Substitutions in a minibinder against cytosolic iron-sulfur assembly component 2A

The target was the metazoan protein cytosolic iron-sulfur assembly component 2A.

Target sequence: MERVSGLLSRTLNRVLWLSGLFERGAARQPRIMEEKALEVYDLIRTIRDPEKPNTLEELEVVSESCVEVQEINEEDYLVIIRFTPTVPHCSLATLIGLCLRVKLQRCLPFKHKLEIYISEGTHSTEEDINKQINDKERVAAAMENPNLREIVEQCVLEPD

Starting binder sequence: PPPPPADWLLDLFARQLERMVEDEGVSDEEFERAARLDLRMLSPDQQERFRRIVEELRERRRRR

The predicted pose of the binder on its target:
């Protein structure tokens, strides 16, 4: 029972949050944001890298500290993710950004706005990529391409 | 007039490959790997145009 571990503990904690058992006034907001950030991380950590047989968590492309959740309005949240691609190729970074967006749009159970950034880099290409992957119209247009859709689907597909 | 949204990927990828031509730390193997991933993410029409861009950049690398 106790050996069955962190996955069960994480699941139980998630259920308790959803039931509202931890709600108490002002102290509730910091805990709520922390728990929402963990919920986001749990969804993105298992995304597969497009070039390696590993998840984004295993490659340290993402970590728990990469996710921040802020309340914009009542029950409307801003989710901010900063990730670090394994190599400095813009196509890899762009693809990972698209995978993050698709996975969260599909699976995150609360209303949110999403901002995705490549972690602090050394050149202007990262700024351009950040601008593109945060533009909903450009993302939607890119995702009309079936080659790109197939790659993204393979990366965000839940493991067996 | 605003550029077609679908061409922004091709533009982004081409600009990065061009930067890689100028970067002394980038090997031929790294350049070719990046170009291959770029092609996989593009539509067939974009791939045809992008292959011509890659060939031009490949020639430029040989001269540096």
């Amino acid at each position: 029972m106790e050996r069955v571990s962190g996955l069960l503990s994480r699941t139980l904690n998630r259920v308790l949050w959803l039931s509202g058992l931890f709600e108490r006034g002002a102290a509730r907001q910091p805990r709520i944001m922390e728990e929402k950030a963990l919920e986001v991380y749990d969804l993105i950590r298992t995304i597969r890298d497009p070039e390696k047989p590993n998840t984004l968590e295993e490659l340290e492309v993402v970590s728990e500290s990469c996710v921040e959740v802020q309340e914009i309005n009542e029950e409307d949240y801003l989710v901010i993710i900063r990730f670090t691609p394994t190599v400095p190729h813009c196509s890899l970074a762009t693809l990972i950004g698209l995978c993050l967006r698709v996975k969260l749009q599909r699976c995150l159970p609360f209303k949110h706005k999403l901002e995705i950034y490549i972690s602090e880099g050394t050149h202007s290409t990262e700024e351009d990529i950040n601008k593109q992957i945060n533009d909903k119209e450009r993302v939607a247009a890119a995702m009309e391409n079936p080659n790109l859709r197939e790659i993204v689907e393979q990366c965000v597909l839940e493991p067996d | 007039p605003p550029p077609p949204p679908a061409d922004w990927l091709l533009d982004l990828f081409a600009r990065q490959l061009e930067r890689m031509v100028e970067d002394e730390g980038v090997s031929d193997e790294e350049f070719e790997r990046a170009a291959r991933l770029d092609l996989r993410m593009l539509s067939p029409d974009q791939q045809e145009r992008f292959r011509r861009i890659v060939e031009e950049l490949r020639e430029r690398r040989r001269r540096r």

All structures and binding effects described here were predicted by computation, and none is an experimental finding.

The first variant combined L12F in binder helix 1 with M41F in helix 2. L12 had rested against target I129, while M41 lay among target S91, L95 and L148 and hydrogen-bonded through its backbone to N145. With both substitutions included, the binder was predicted to fall far short of the starting design, which remained the incumbent (the best design so far). No reliable bound arrangement emerged. The two rings may have crowded the interface, but their effects could not be separated.

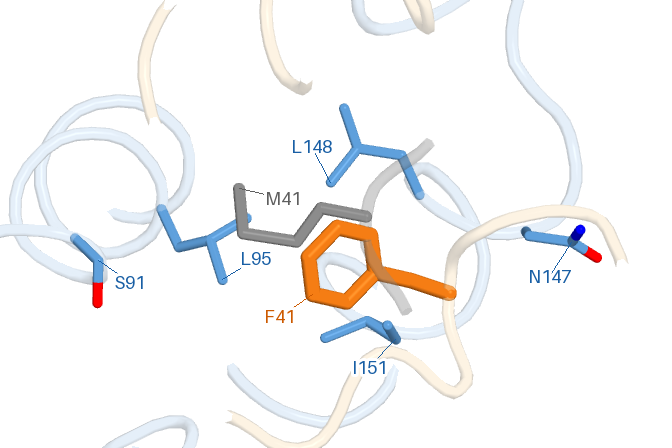
M41F beside target S91, L95, N147, L148 and I151, with the old side chain gray, the new one orange and target residues blue. These views use one predicted model apiece and draw its polar contacts as dashes; only those that persist from model to model count as bonds in the text.

D38S in helix 2 was paired with P44D in helix 3. D38 had hydrogen-bonded to target S91, and P44 had only grazed target N147. The predicted binding outlook was positive, and this variant became the incumbent. S38 kept little contact with S91, whereas D44 formed a hydrogen bond to N147. Either that bond or the removal of a charge near S91 might have helped.

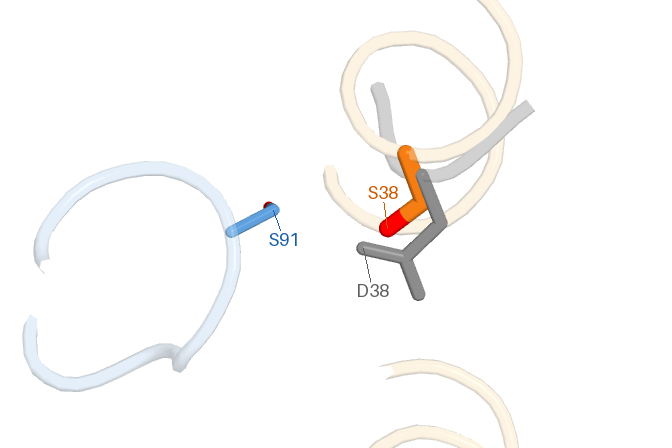
D38S beside target S91.

D44E lengthened the side chain bonded to target N147. For this binder, the substitution was predicted to be neutral, and D44 stayed. E44 made only marginal contact with N147, suggesting that the hydrogen bond was dispensable.

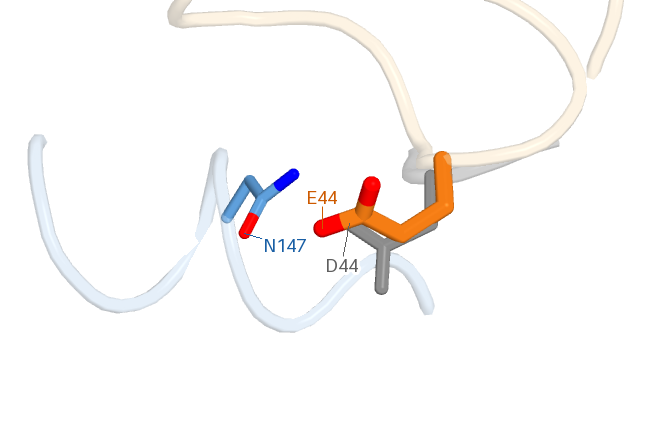
D44E beside target N147.

L10F altered a helix 1 residue with no persistent target contact. Set against the incumbent, the variant was indistinguishable in predicted binding and was not retained. F10 also stayed clear of the target, which probably explained the tolerance.

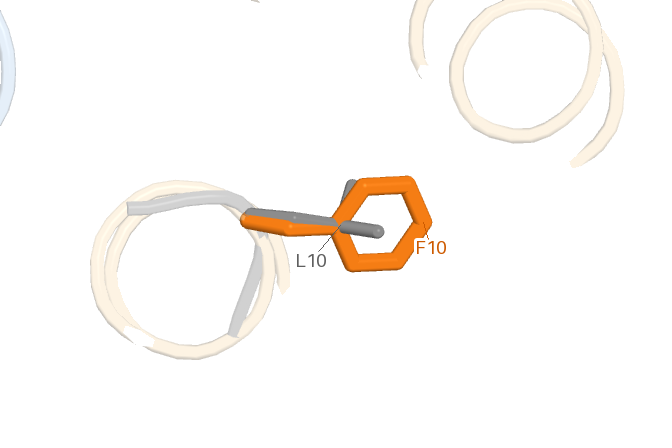
L10F, with no target residue near enough to be drawn.

P3S and S43T changed two loop residues. P3 had no lasting target contact, and S43 brushed target N145 and N147. With these included, the binder was expected to track the incumbent closely, and neither was kept. S3 remained free and T43 settled against N145, while binder L9 lost target A142. These small changes apparently had little net value.

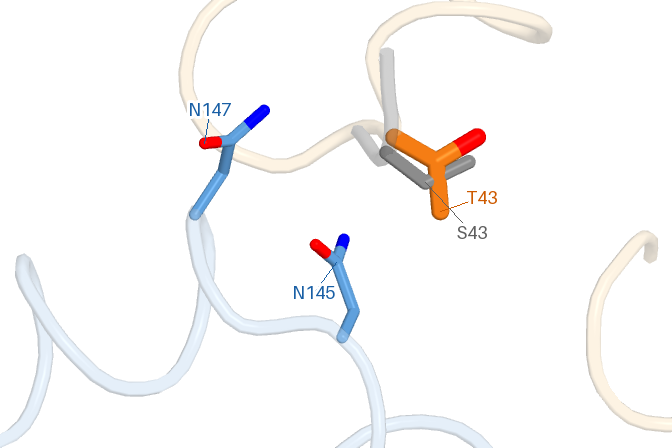
S43T beside target N145 and N147.

L12R and L37P replaced leucines that had contacted target C90 and I129 (from helix 1) and target P50, E51, S91 and L92 (from helix 2), respectively. The computed outlook was strongly negative, and the pair was discarded. The complex could not be modelled with confidence. Arginine put a charge at a nonpolar contact and proline tends to break helices, so either could have been responsible.

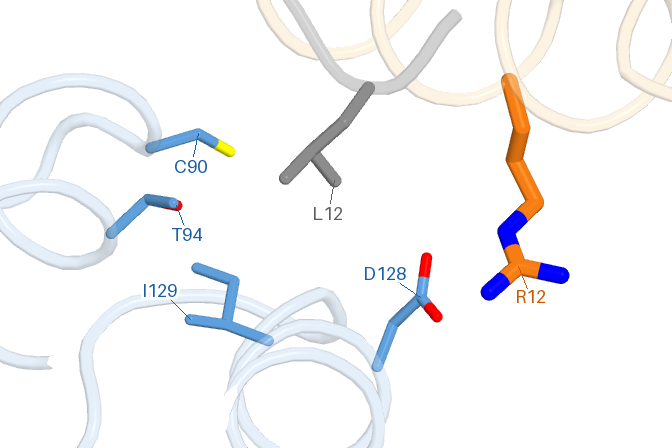
L12R, laid onto the earlier design's pose, beside target C90, T94, D128 and I129.

Q16D shortened a helix 1 residue that had lain against target H89 and C90. The substitution was predicted to help binding and joined D38S and P44D in the new incumbent. D16 stayed against C90 and hydrogen-bonded to its backbone, while binder M20 gained contact with H89. The short carboxylate was plausibly well placed to accept a bond from the backbone amide, leaving room for M20.

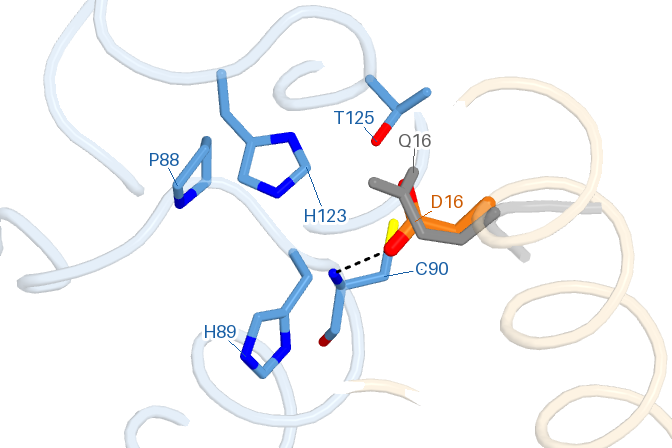
Q16D beside target P88, H89, C90, H123 and T125.

L37I moved the branch point of a side chain touching target P50, S91 and L92. Compared with the incumbent, its modelled binding was about equal, and L37 stayed. I37 contacted target E51 and S91 instead. Binder R33 gained salt bridges to target D49 and E51, and the binder A34 backbone bonded to S91, perhaps offsetting the lost nonpolar contacts.

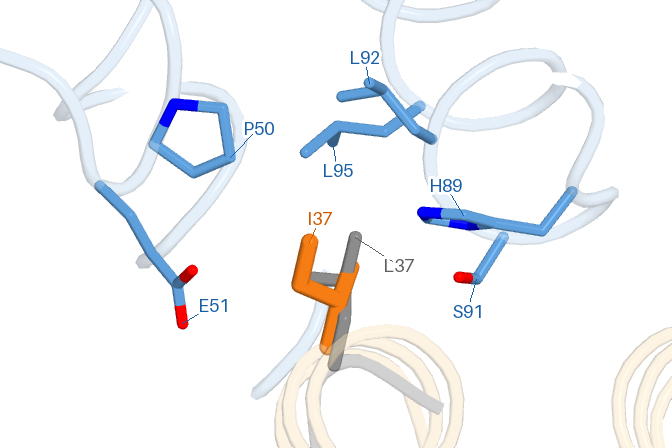
L37I beside target P50, E51, H89, S91, L92 and L95.

L42Y changed a loop residue whose backbone hydrogen-bonded to target N147. With tyrosine included, the binder was predicted to underperform the incumbent, so L42 was kept. The bond survived, but the binder shifted on the target. Binder L9 moved from target A142 to T94 and L148, binder L12 moved from target I129 to S91, and binder F13 lost target C90. The leucine side chain may therefore have helped to hold the helices in position.

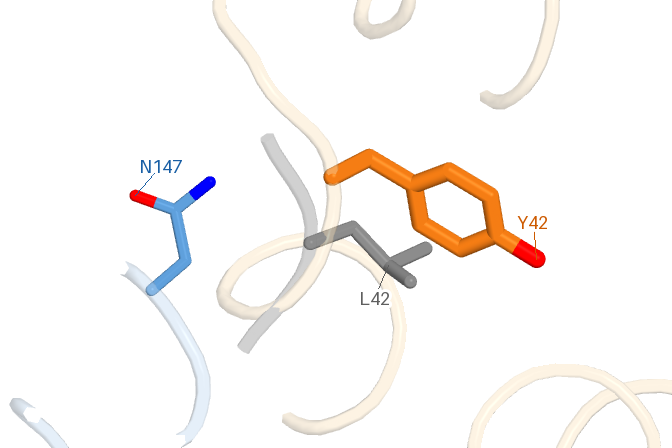
L42Y near target N147, with the old binder laid onto the new pose.

D16F and S38N replaced the aspartate bonded to the target C90 backbone and the serine that skimmed target S91. The predicted outlook was negative, and both were dropped. F16 lay against target H89 and C90 without the hydrogen bond, and binder M20 lost H89, while N38 bonded to S91. Undoing the contacts gained with D16 was a likely cost, although N38 could also have contributed.

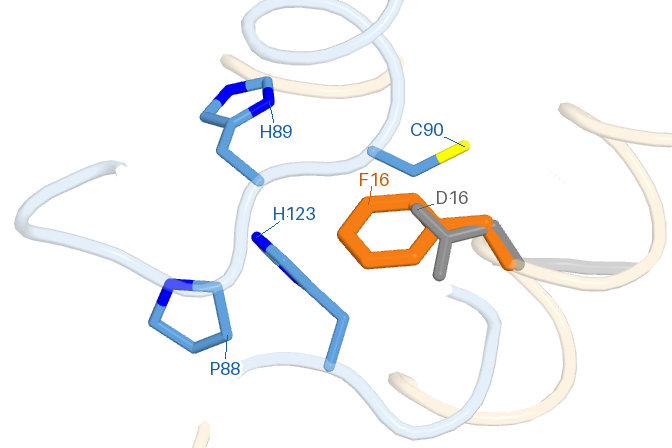
D16F beside target P88, H89, C90 and H123.

R15V and R19K altered two helix 1 arginines, which had formed a salt bridge with target D128 and a hydrogen bond with target S124, respectively. The pair was computed to be binding-neutral and was not adopted. V15 had no stable target contact, and K19 only grazed target T125. Binder R33 paired with target E51 but also approached the like-charged K52. The lost polar links seemed to add little, perhaps because water competed for them.

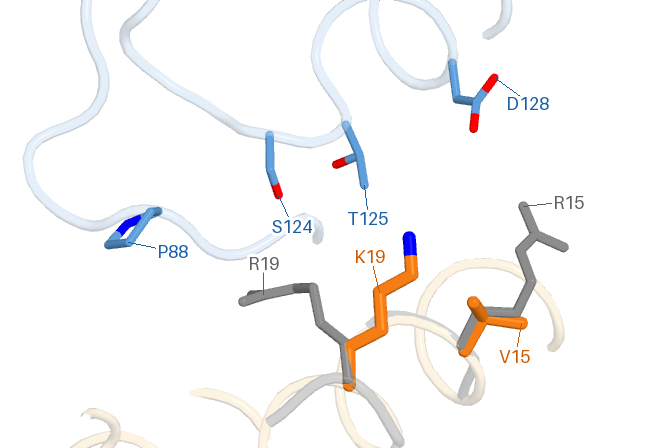
R15V and R19K beside target P88, S124, T125 and D128.

M41F was then examined alone, at a site where methionine contacted target S91, T94, L95 and L148. Against the incumbent, its predicted binding was inferior, and M41 stayed. F41 kept the backbone bond to target N145 and reached I151 but lost T94, while binder L37 moved from target P50 to E51. A rigid ring probably fitted less well than flexible methionine. The penalty was milder than in the first variant, hinting that L12F had added to it there, though the backgrounds differed.

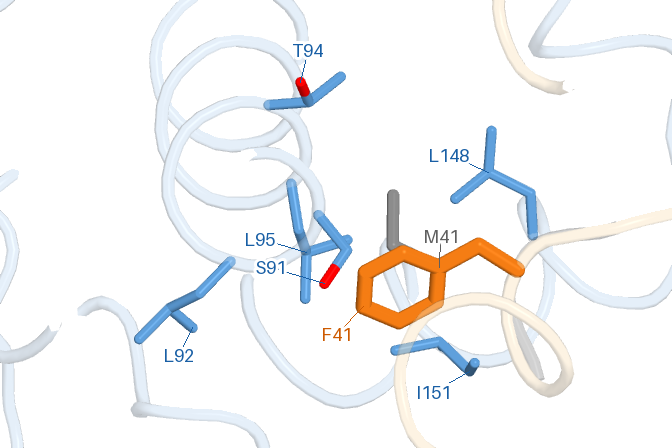
M41F beside target S91, L92, T94, L95, L148 and I151.

S38H was combined with L42Y, changing the residue that lightly touched target S91 and the one whose backbone bonded to target N147. With both included, the binder was expected to trail the incumbent, and neither was kept. H38 made no sustained target contact, and Y42 scarcely reached N147. The binder shifted much as it had with L42Y alone, so the tyrosine may have sufficed to explain the loss.

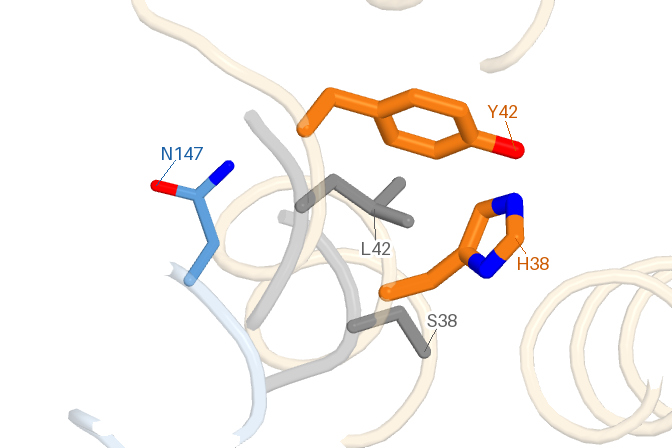
S38H and L42Y, with target N147 drawn and the old binder laid onto the new pose.

L12E and L42S replaced the leucine against target C90 and I129 and the leucine bonded to target N147. The modelled outlook was strongly negative, and the pair was rejected. S42 kept the backbone bond, but the binder shifted. E12 merely brushed target S91 and Q132, and binder F13 lost target C90. A charge at the nonpolar position 12 site probably compounded the loss of leucine at 42, although neither was isolated.

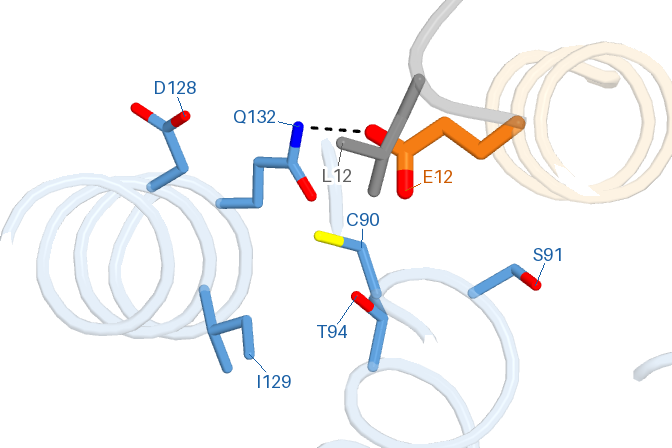
L12E beside target C90, S91, T94, D128, I129 and Q132.

R15K and L42M made conservative changes at the salt bridge to target D128 and the backbone bond to target N147. Together they were predicted to leave binding about the same, and the incumbent stood. K15 lost the bridge and binder L12 lost target I129, but M42 kept its bond and the binder held its overall position. Methionine, nonpolar and similar in size, seemed an adequate stand-in for leucine.

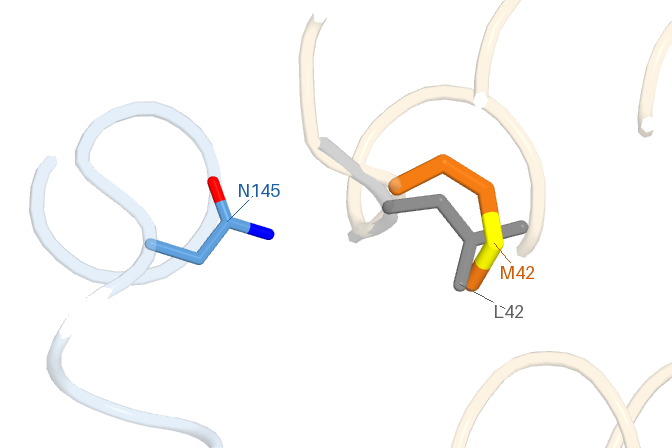
L42M near target N145.

F13R replaced a helix 1 ring that had rested on target C90 and S91. Set against the incumbent, the variant was far inferior in computed binding and was discarded. R13 still touched S91 and hydrogen-bonded to target T94, but no longer covered C90. Binder W8, L9 and L12 also lost target T94, A142 and C90, respectively. One hydrogen bond apparently could not repay the burial of a charge and the disruption of this nonpolar cluster.

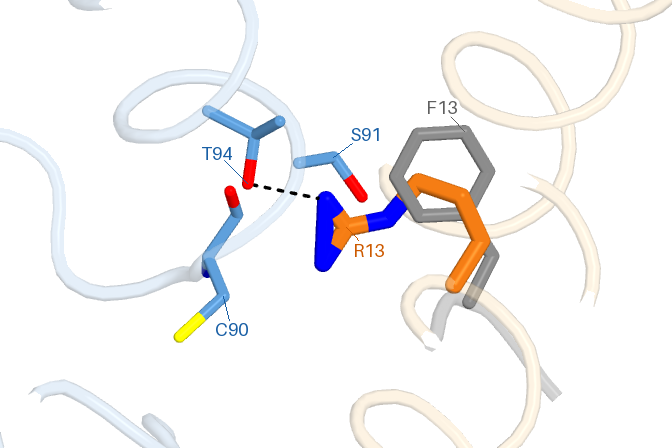
F13R beside target C90, S91 and T94.

A34P and L42E changed the helix 2 alanine against target H89 and the loop leucine bonded to target N147. With these included, the binder was predicted to bind less well than the incumbent, and both were dropped. P34 and E42 preserved those contacts, yet the binder shifted, pulling its L9, L12 and F13 off target A142, I129 and C90. The resemblance to the tyrosine and serine variants implicated position 42, though proline may also have strained the helix.

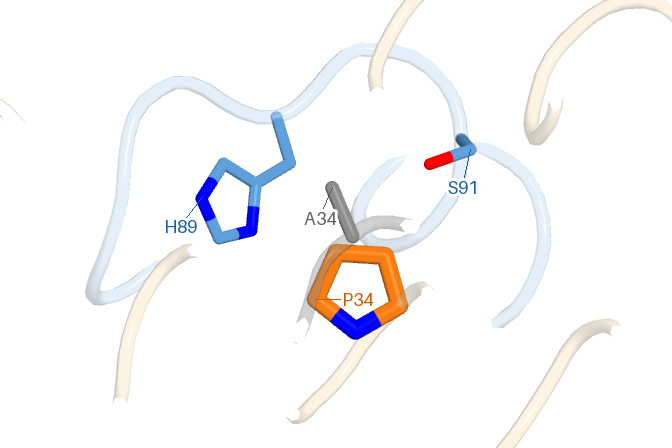
A34P beside target H89 and S91.

L9I altered the helix 1 residue adjoining target A142. The predicted outlook was neutral, and L9 was retained. I9 left A142 and only grazed target L148, while binder F13 gained target T94, possibly in compensation.

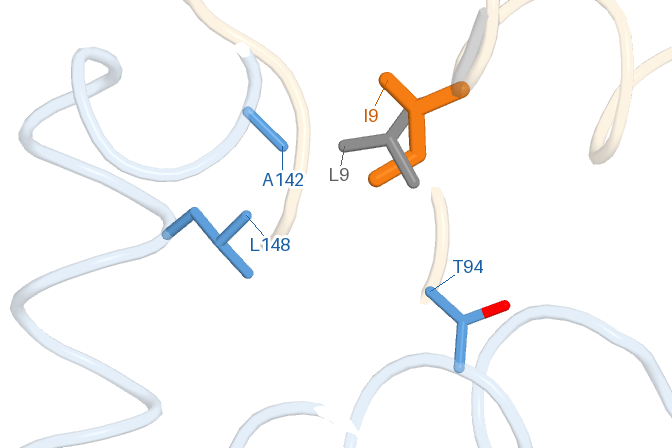
L9I beside target T94, A142 and L148.

R15T replaced the arginine paired with target D128. For this binder, it was predicted to be binding-neutral and was not kept. T15 made no consistent target contact, and binder W8 lost target T94. As with valine and lysine, the salt bridge appeared expendable.

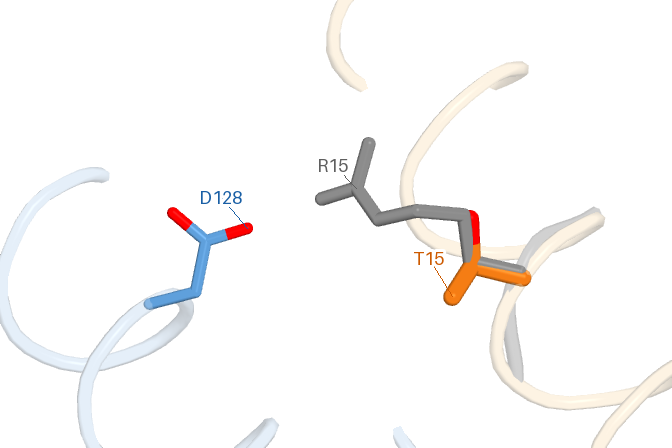
R15T beside target D128.

The best design overall carried Q16D, D38S and P44D. It was predicted to bind far better than the starting design, with a confidently modelled interface.

Final binder sequence: PPPPPADWLLDLFARDLERMVEDEGVSDEEFERAARLSLRMLSDDQQERFRRIVEELRERRRRR

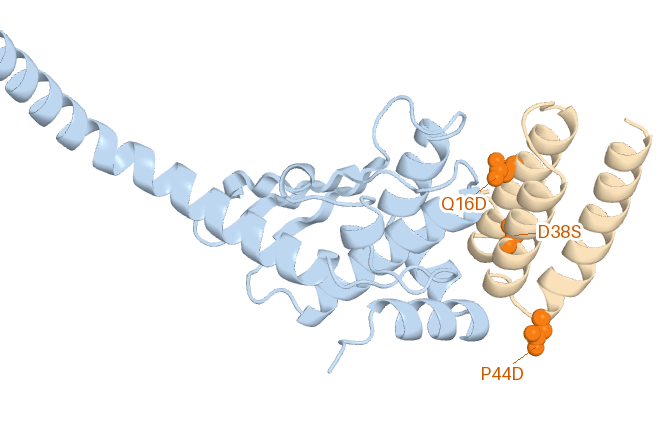
The final complex, with the target pale blue, the binder pale orange and side chains differing from the start shown as orange spheres.

Overall, the predictions favored a nonpolar helix 1 face, with binder L12 and F13 covering target C90, S91 and I129. Binder W8 lay against target T94, Q132, R138 and A142, but was never varied. Short, acidic D16 was favored at the target C90 backbone, with binder M20 against target H89. In helix 2, the models accepted leucine or isoleucine at 37 and preferred methionine to phenylalanine at 41, facing target L95 and L148. Binder position 42 suited leucine or methionine. S38 and D44 were favored as a pair, with glutamate serving equally at 44, while binder positions 3, 9, 10, 15, 19 and 43 tolerated the changes tried.

The predictions argued against arginine at binder position 13, phenylalanine at 41 and tyrosine at 42. On the weaker evidence of paired substitutions, they also disfavored charged or aromatic residues at 12, a ring at 16, serine or glutamate at 42, and proline within helix 2.